# Fitting a nanobody to a putative Se/S carrier protein

A methionine, with its flexible, sulfur-bearing side chain, sits between a glutamate and an arginine on one helix of our target, a putative Se/S carrier protein-like domain-containing protein from Bacillota. That helix and the nearby loops and strands make up the site considered here.

The target sequence is: MHIHMSIILVLSSVTYALKSQELLKKNNIYASLTRSPAVKAVKGCGYGLLIPASQEMRAIQILQNAGVNIIGIIS

The binder is a nanobody (VHH), which starts as: EVQLVESGGGLVQPGRSLTLSCAASGFTIGIRSMGWYRQAPGKQRELVAAILRDVTSYADSVKGRFTISRDNAKNSIYLQMNSLRPEDTALYYCAALHYDGRITFYWGQGTQVTVSS

Co-folded model of the target and the binder:
């Protein structure tokens, strides 16, 4: 049995990733940047935000309300 | 065609319990992210409880009193609400996160919970 404690939100650029990271931080969601092979498979120049799995719904809603386009989710 | 239907709301006295149910149709809930939100009059809708696979999370105001669960055989999630307080009074919504190239939130119409003497 495998339990995943984190997910990755994939964004189209580093600029969007940094803005998203800061917005999530203001809402007490702490995300790490990543460019793992799985992120590159979604979009070669994309950046991932690694967040706790428990924050998925909250994080996505915050980013969407701010007009950030999330182009993928890696679970 | 996709629907989330909440049930189990009602008027209860402080200290009592209620179980909310959310039945999904038009899609299989599987291990996807689902949750319960609530909205009191004049306030923003807030996430109360969420479940993704087997990982759960709760708002600080409900920790220890509320429990979210998933039953894939019934294609449903539940919210067990114990030790209810007047401040838990709100319209409770079921939500499901879906993505297949595009992120979609599915929402139910809500079930009212009123906690009053």
């Amino acid at each position: 049995m495998h339990i995943h404690m984190s997910i990755i939100l994939v964004l189209s650029s580093v600029t969007y990733a940094l803005k998203s990271q800061e917005l999530l931080k203001k809402n007490n969601i702490y995300a790490s940047l990543t460019r793992s092979p799985a992120v590159k498979a979604v979009k070669g120049c994309g950046y991932g935000l690694l967040i706790p799995a428990s924050q998925e719904m909250r994080a996505i809603q915050i980013l969407q309300n701010a007009g950030v386009n999330i182009i993928g989710i890696i679970s | 065609e996709v629907q989330l239907v909440e049930s189990g709301g009602g008027l209860v006295q402080p200290g009592r319990s209620l179980t909310l149910s959310c039945a999904a149709s038009g899609f299989t809930i599987g291990i996807r992210s689902m949750g319960w939100y609530r909205q009191a009059p004049g306030k923003q809708r807030e996430l109360v409880a969420a479940i993704l696979r087997d990982v759960t999370s709760y708002a600080d105001s409900v920790k220890g009193r509320f429990t979210i669960s998933r039953d894939n055989a019934k294609n449903s999630i539940y919210l067990q609400m114990n030790s209810l307080r007047p401040e838990d009074t709100a319209l409770y919504y079921c939500a499901a996160l879906h993505y297949d190239g595009r992120i979609t939130f599915y929402w139910g119409q809500g079930t009212q919970v009123t906690v009053s003497s």

All structures and outcomes here are in silico predictions, based on how a model rates the interface, and none is measured. Residues are numbered sequentially along each chain, without an antibody numbering scheme.

In the starting model, the binder's Ser33, in its first variable loop (CDR1), hydrogen-bonds to the target's Glu56, and its framework Tyr37 does the same with the target's Gln61. CDR2 lies against the target's Ala53 and Ser54, while CDR3 covers its Met57, Ile60, Ile70 and Ile73. In each trial, a script makes a few replacements in the parent sequence, meaning the best design so far.

## Trial 1: S57D and Y99N

Together, S57D and Y99N are expected to help. The binder's Ser57 hydrogen-bonds to the backbone of the target's Ser54. Asp57 gives up that bond but stays against the serine and forms a salt bridge with the target's Arg58. Meanwhile, Asn99 only grazes the target's Ile73, where tyrosine rests in the parent sequence.

Pairing opposite charges plausibly outweighs the lost ring contact, though new packing of the binder's Tyr37 and Ala50 against the target's Met57 may also contribute. Both replacements are carried forward.

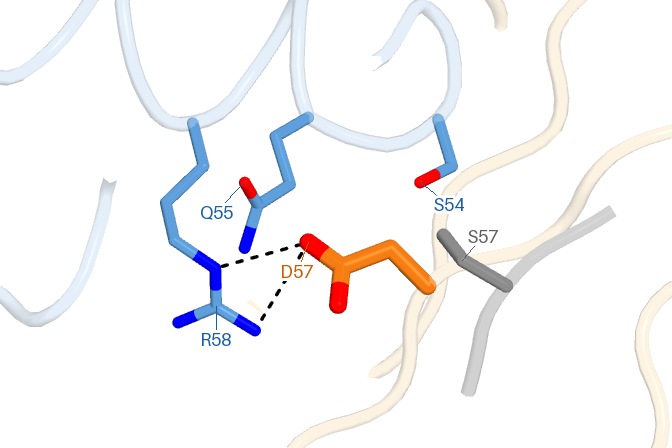
S57D beside the target's Ser54, Gln55 and Arg58, with the old side chain in gray, the new one in orange and target residues in blue. Each close-up shows one of several predicted models, with close polar atoms joined by dashes; a bond that most other predictions lack is treated as absent in the text.

## Trial 2: S33L and G35I

The variant with S33L and G35I underperforms badly in silico. In the parent sequence, Ser33 bonds to the target's Glu56 and touches its Met57, which the binder's Gly35 also just reaches. The variant cannot be placed reliably, so its contacts are unknown. Leucine has no hydroxyl to offer, and two larger side chains may crowd the methionine.

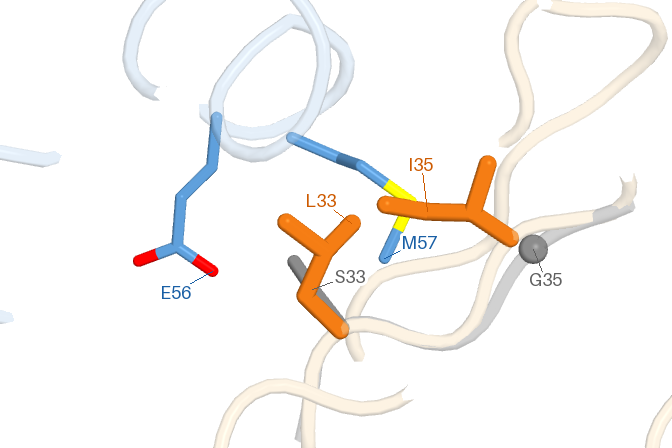
S33L and G35I near the target's Glu56 and Met57, with the variant laid onto the parent's pose.

## Trial 3: V55A and F105W

With V55A and F105W, the binder outperforms the parent sequence in silico. Like phenylalanine, Trp105 lies across the target's Met57, Ile60 and Gln61, but it adds a hydrogen bond to the target's Gln64. Tryptophan combines a broad ring with an NH donor, a sensible match for a helix mixing greasy and amide side chains.

The binder's smaller Ala55 keeps contact with the target's Ser54 but not its Ala53, and the binder's Ile103 loses a backbone bond to Gln64. Tryptophan seems the likelier source of the gain, although it is not tested alone. Both replacements join the parent sequence.

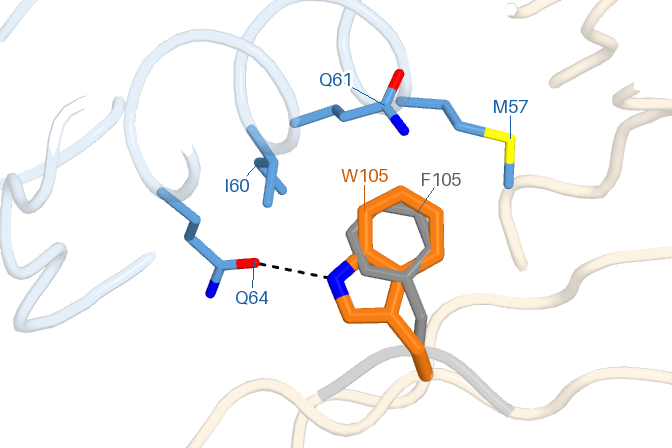
F105W with the target's Met57, Ile60, Gln61 and Gln64.

## Trial 4: N99L and W105A

Combining N99L with W105A is expected to hurt a great deal. No dependable pose emerges, leaving only the old contacts to reason from. The binder's Asn99 has little contact to lose, whereas a methyl group at 105 can reproduce neither tryptophan's coverage of the helix nor its bond to the target's Gln64.

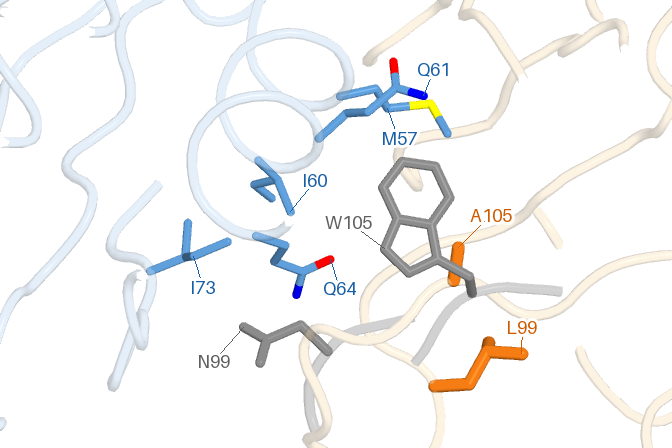
W105A and N99L with the target's Met57, Ile60, Gln61, Gln64 and Ile73.

## Trial 5: I103V and W105S

The pair I103V and W105S also underperforms by a wide margin in silico, with no trustworthy pose. The binder's Ile103 normally nestles among the target's Ile60, Ile70 and Ile73. Valine shortens that reach while serine removes the ring at 105, so the variant probably gives up too much nonpolar contact.

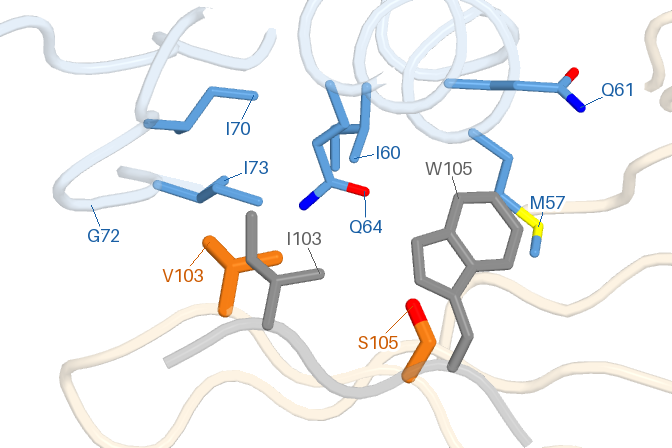
I103V and W105S among target residues including Met57, Ile60, Ile70 and Ile73.

## Trial 6: S33T and L97P

S33T and L97P are expected to hurt severely. The binder's Thr33 touches the target's Glu56 but lacks serine's hydrogen bond to it. The binder's Pro97 keeps leucine's contact with the target's Met57 and trades Glu56 for Ile60. A looser hold on the glutamate may be responsible, as may proline's restriction of the CDR3 backbone.

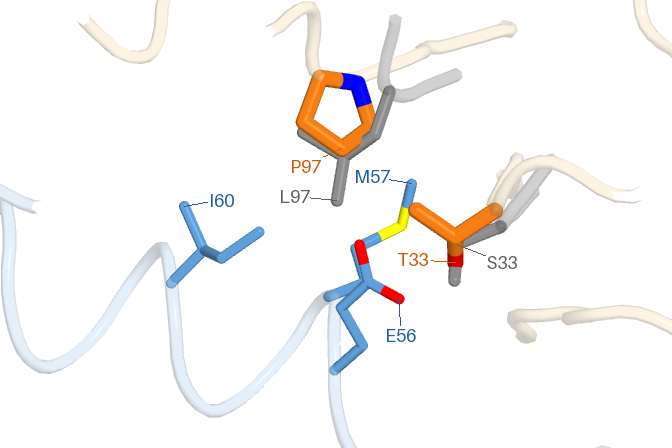
L97P and S33T beside the target's Glu56, Met57 and Ile60.

## Trial 7: D54I, A59Y and I103S

Carrying D54I, A59Y and I103S, this variant greatly underperforms in silico, and its placement is uncertain. In the parent sequence, Asp54 has no lasting target contact and Ala59 only brushes the target's Arg58. The clearest suspect is a small, polar serine where the binder's Ile103 meets three target isoleucines, though added bulk at 59 could matter too.

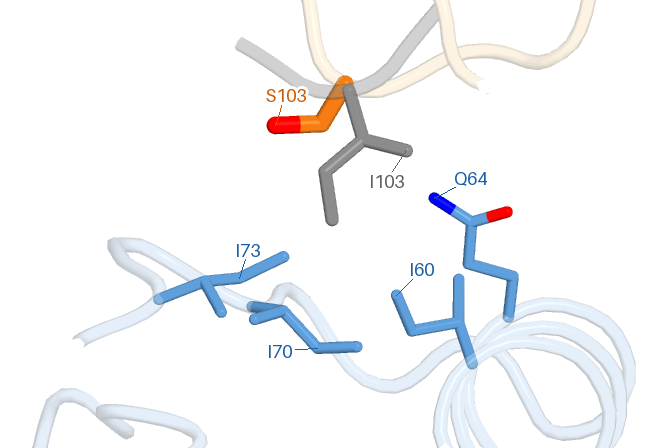
I103S near the target's Ile60, Gln64, Ile70 and Ile73, with the variant laid onto the parent's pose.

## Trial 8: D54L, Y58E and A96F

The replacements D54L, Y58E and A96F are expected to hurt. The binder's Leu54 finds a new contact with the target's Met5, and its Glu58 retains the backbone bond to the target's Arg58. However, Phe96 loses alanine's faint contact with the target's Met57, and the binder's Tyr37 also leaves that methionine. With other packing gained nearby, the contacts do not clearly explain the decline.

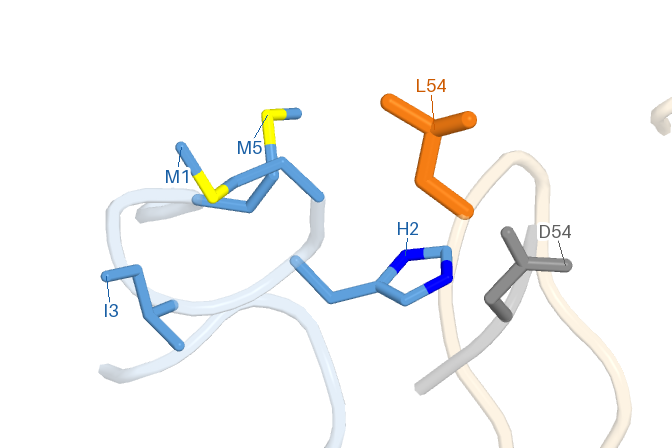
D54L near the target's Met1, His2, Ile3 and Met5.

## Trial 9: G35Y and A95F

In silico, G35Y with A95F underperforms heavily. The binder's Gly35 and Ala95 both lie just within reach of the target's Met57. The variant yields no reliable pose, but a reasonable inference is that aromatic rings fill space the methionine needs. A light contact does not necessarily mean there is room to grow.

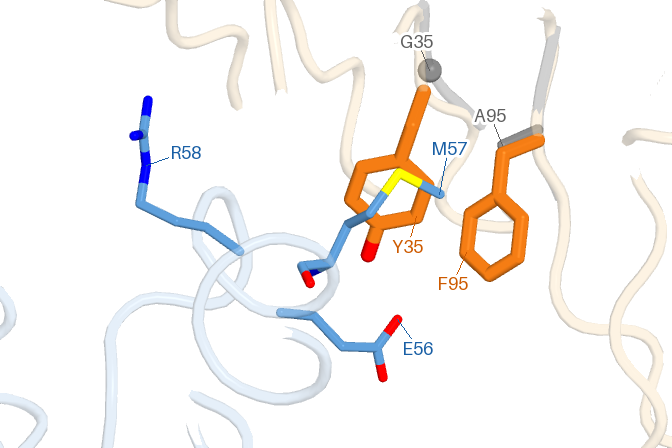
G35Y and A95F near the target's Glu56, Met57 and Arg58, with the variant laid onto the parent's pose.

## Trial 10: R53V and W105M

Making R53V and W105M together is expected to hurt. Binder position 53 has no stable contact before or after. Met105 still covers the target's Met57, Ile60 and Gln61, and bonds to Gln64 through its own backbone. The binder's Tyr37, though, loses its Gln61 bond and Met57 packing, bonding to the Met57 backbone instead. A flexible chain may support this region less well than a rigid ring.

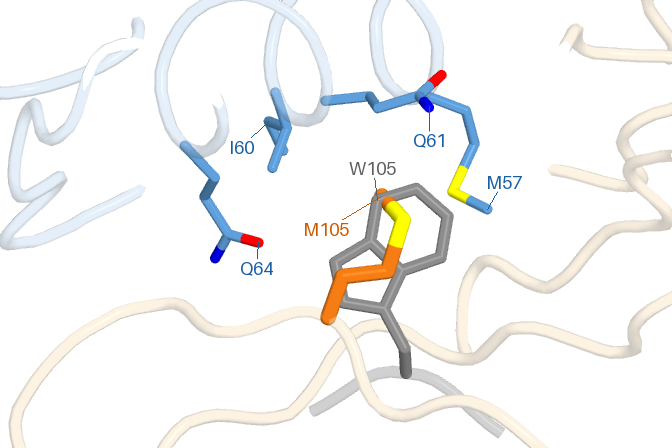
W105M against the target's Met57, Ile60, Gln61 and Gln64.

## Trial 11: S33L and D54V

A binder with S33L and D54V underperforms sharply in silico. It adopts a different pose, with Leu33 against the target's Met57 and Ile60 and without serine's bond to the target's Glu56. Binder position 54 still has no lasting contact. As in trial 2, the result suggests that a small hydrogen-bonding residue at 33 helps seat the nanobody.

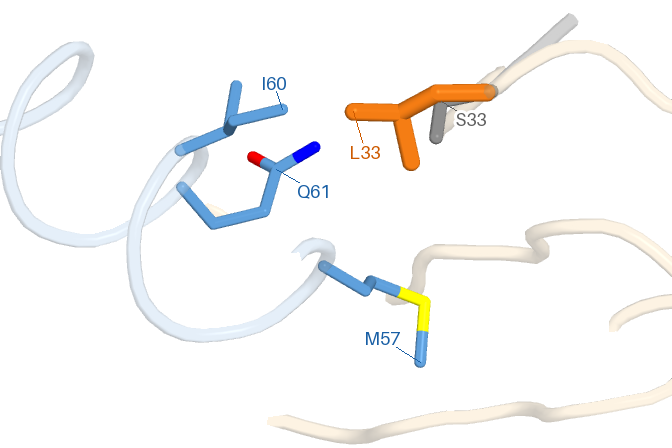
S33L near the target's Met57, Ile60 and Gln61, with the old binder laid onto the new pose.

## Trial 12: Y58K and W105M

Y58K plus W105M is expected to hurt substantially. The binder's Lys58 loses the backbone bond to the target's Arg58, while Met105 holds the target's Met57 and Gln61 but neither Ile60 nor Gln64. The drop exceeds that of trial 10, which shares W105M. Lysine may therefore add a cost, perhaps by bringing positive charge near the arginine.

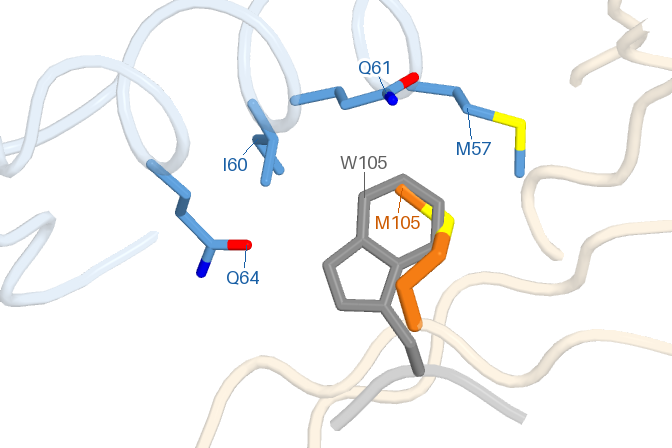
W105M beside the target's Met57, Ile60, Gln61 and Gln64.

## Trial 13: L52Y, D54T and N99Y

The combination of L52Y, D54T and N99Y outperforms the parent sequence in silico. Where the binder's Leu52 touches only the target's Ala53, Tyr52 also reaches its Ile7 and Glu56 and hydrogen-bonds to its Ser75. The restored Tyr99 rests on the target's Gly72 and Ile73 and bonds to the Ile73 backbone. Each tyrosine thus supplies both packing and a polar link, while Thr54 makes no steady contact.

The binder's unchanged Arg32 now joins in, packing and forming a salt bridge with the target's Glu56 and bonding to its Ser75. This wider network probably explains the gain, though no single replacement can claim it. All three are carried forward.

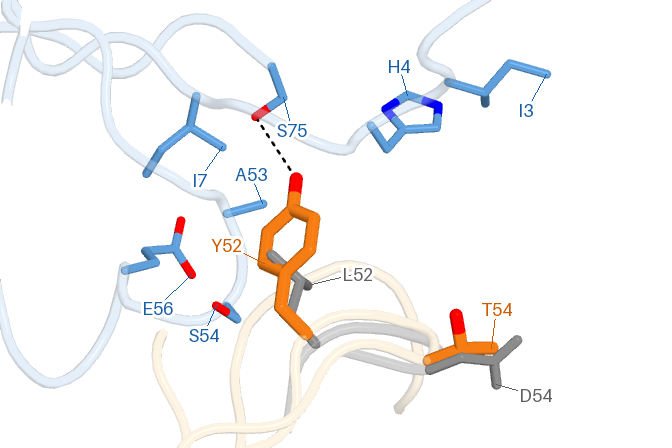
L52Y and D54T with target residues including Ile7, Ala53, Glu56 and Ser75.

## Trial 14: D100Y, G101Y and W105F

Against the updated parent sequence, D100Y, G101Y and W105F are expected to hurt. Neither new tyrosine settles on the target. Phe105 keeps the helix packing but cannot donate tryptophan's bond to the target's Gln64, and the binder's Arg32 lets go of the target's Glu56 and Ser75. A new bond from the binder's Tyr99 to that glutamate apparently does not compensate.

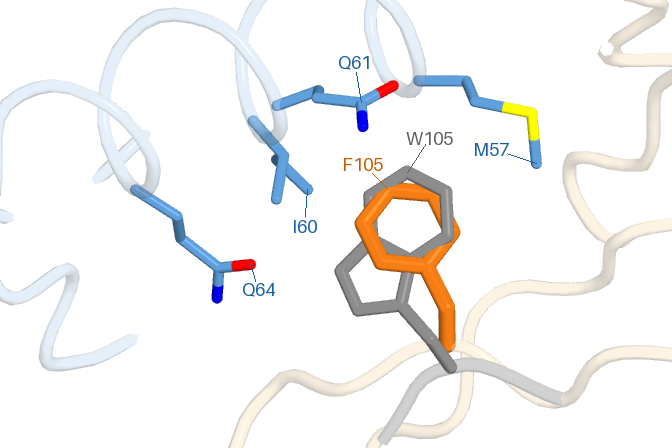
W105F with the target's Met57, Ile60, Gln61 and Gln64.

## Trial 15: H98F, G101Y and W105F

With H98F, G101Y and W105F, the design underperforms in silico. The rings added at binder positions 98 and 101 find no steady partner, Phe105 lacks the bond to the target's Gln64, and the binder's Arg32 again disengages. Lost polar links are a plausible cause, but this trial and the previous one share both G101Y and W105F, so their effects cannot be separated.

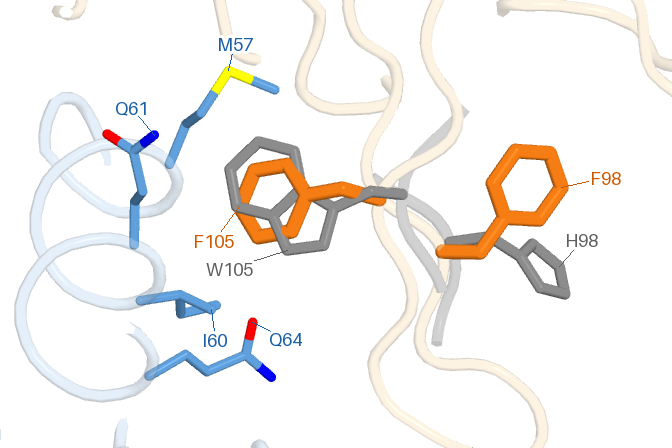
W105F and H98F with the target's Met57, Ile60, Gln61 and Gln64.

## Trial 16: T28I, S33T and W105F

T28I, S33T and W105F together are expected to hurt greatly. Binder position 28 stays off the interface. Thr33 keeps a hydrogen bond to the target's Glu56 but lacks the backbone bond that Ser33 now makes to it as well. Phe105 loses the target's Gln61 and Gln64, and the binder's Arg32 contacts disappear. Both variants containing S33T fall a long way, hinting that even an extra methyl fits poorly here.

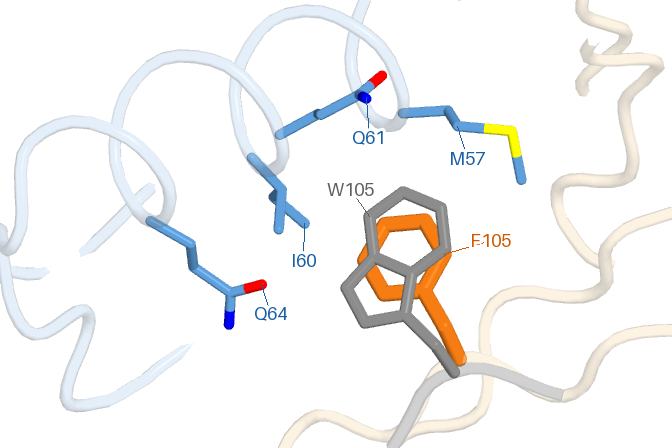
W105F alongside the target's Met57, Ile60, Gln61 and Gln64.

## Trial 17: I103W and W105N

The variant bearing I103W and W105N underperforms steeply in silico. The binder's Trp103 meets the same target isoleucines as Ile103 and adds a backbone bond to the target's Gln64. Asn105, however, scarcely reaches the target's Met57, and the binder's Arg32 loses its partners. A large ring at 103 seems unable to stand in for one at 105.

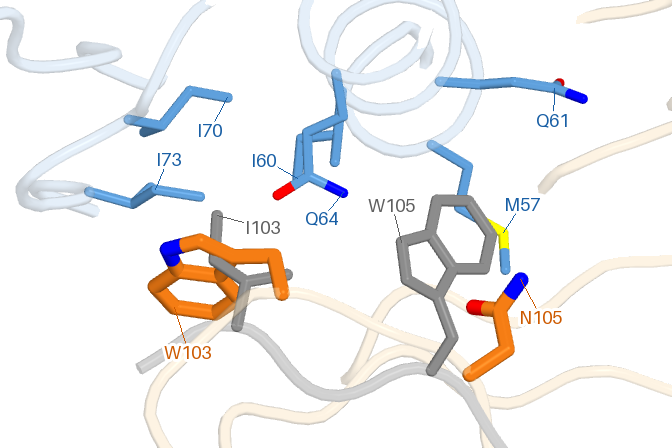
I103W and W105N with the target's Met57, Ile60, Gln61, Gln64, Ile70 and Ile73.

## Trial 18: T56V, A59L and Y99F

Introducing T56V, A59L and Y99F is expected to hurt. The binder's Val56 skims the target's Ser54 just as threonine does, while Leu59 loses a marginal contact with the target's Arg58. Phe99 still lies on the target's Gly72 and Ile73 but has no hydroxyl for the bond to the Ile73 backbone. That loss may contribute, along with the binder's Tyr52 withdrawing from the target's Ile7 and Glu56.

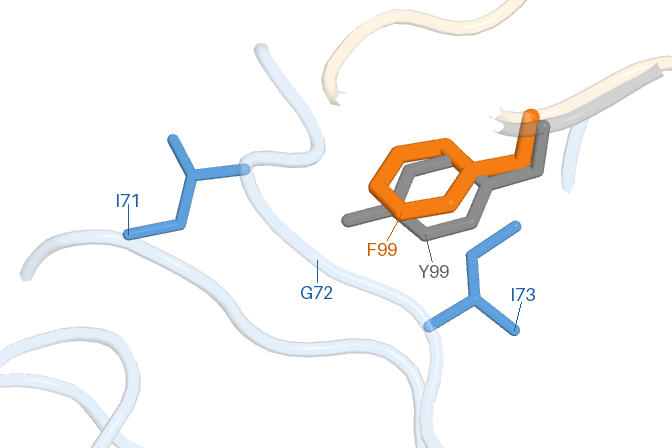
Y99F beside the target's Ile71, Gly72 and Ile73.

## The resulting design

The best design overall comes from trial 13: EVQLVESGGGLVQPGRSLTLSCAASGFTIGIRSMGWYRQAPGKQRELVAAIYRTATDYADSVKGRFTISRDNAKNSIYLQMNSLRPEDTALYYCAALHYDGRITWYWGQGTQVTVSS

It differs from the start by L52Y, D54T, V55A, S57D and F105W, with position 99 back at tyrosine. It far outperforms the starting design in silico, and its interface is predicted with confidence.

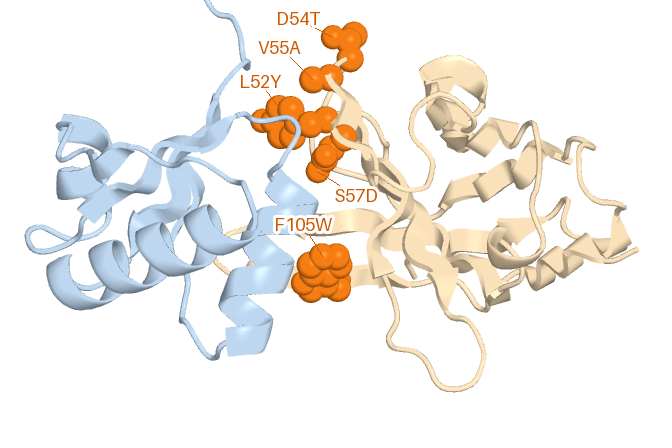
The whole final complex, with the target in pale blue, the binder in pale orange and side chains that differ from the start as orange spheres.

## What this target wants from a binder

Because replacements always come in groups, the preferences at single positions are inferences. On the target's helix, the predictions favor tryptophan at binder position 105, covering Met57, Ile60 and Gln61 and bonding to Gln64. Next to it, they favor a hydrophobic residue such as Ile103 against the target's isoleucine cluster, with the binder's Tyr37, Leu47, Ala50 and Leu97 surrounding the methionine.

Around that core, the predictions favor matched polar partners. The binder's small Ser33 and positive Arg32 engage the target's Glu56, while its negative Asp57 and the backbone of Tyr58 hold the target's Arg58. Tyrosines at binder positions 52 and 99 combine ring packing with hydrogen bonds to the target's Ser75 and Ile73 backbone, respectively.

The changes to avoid, on these predictions, are enlarging binder positions 33, 35 and 95 near the methionine, shrinking 105, and placing serine at 103, proline at 97 or a charged residue at 58. Extra aromatic rings at 98, 100 and 101 find no steady hold on the target and show no sign of helping.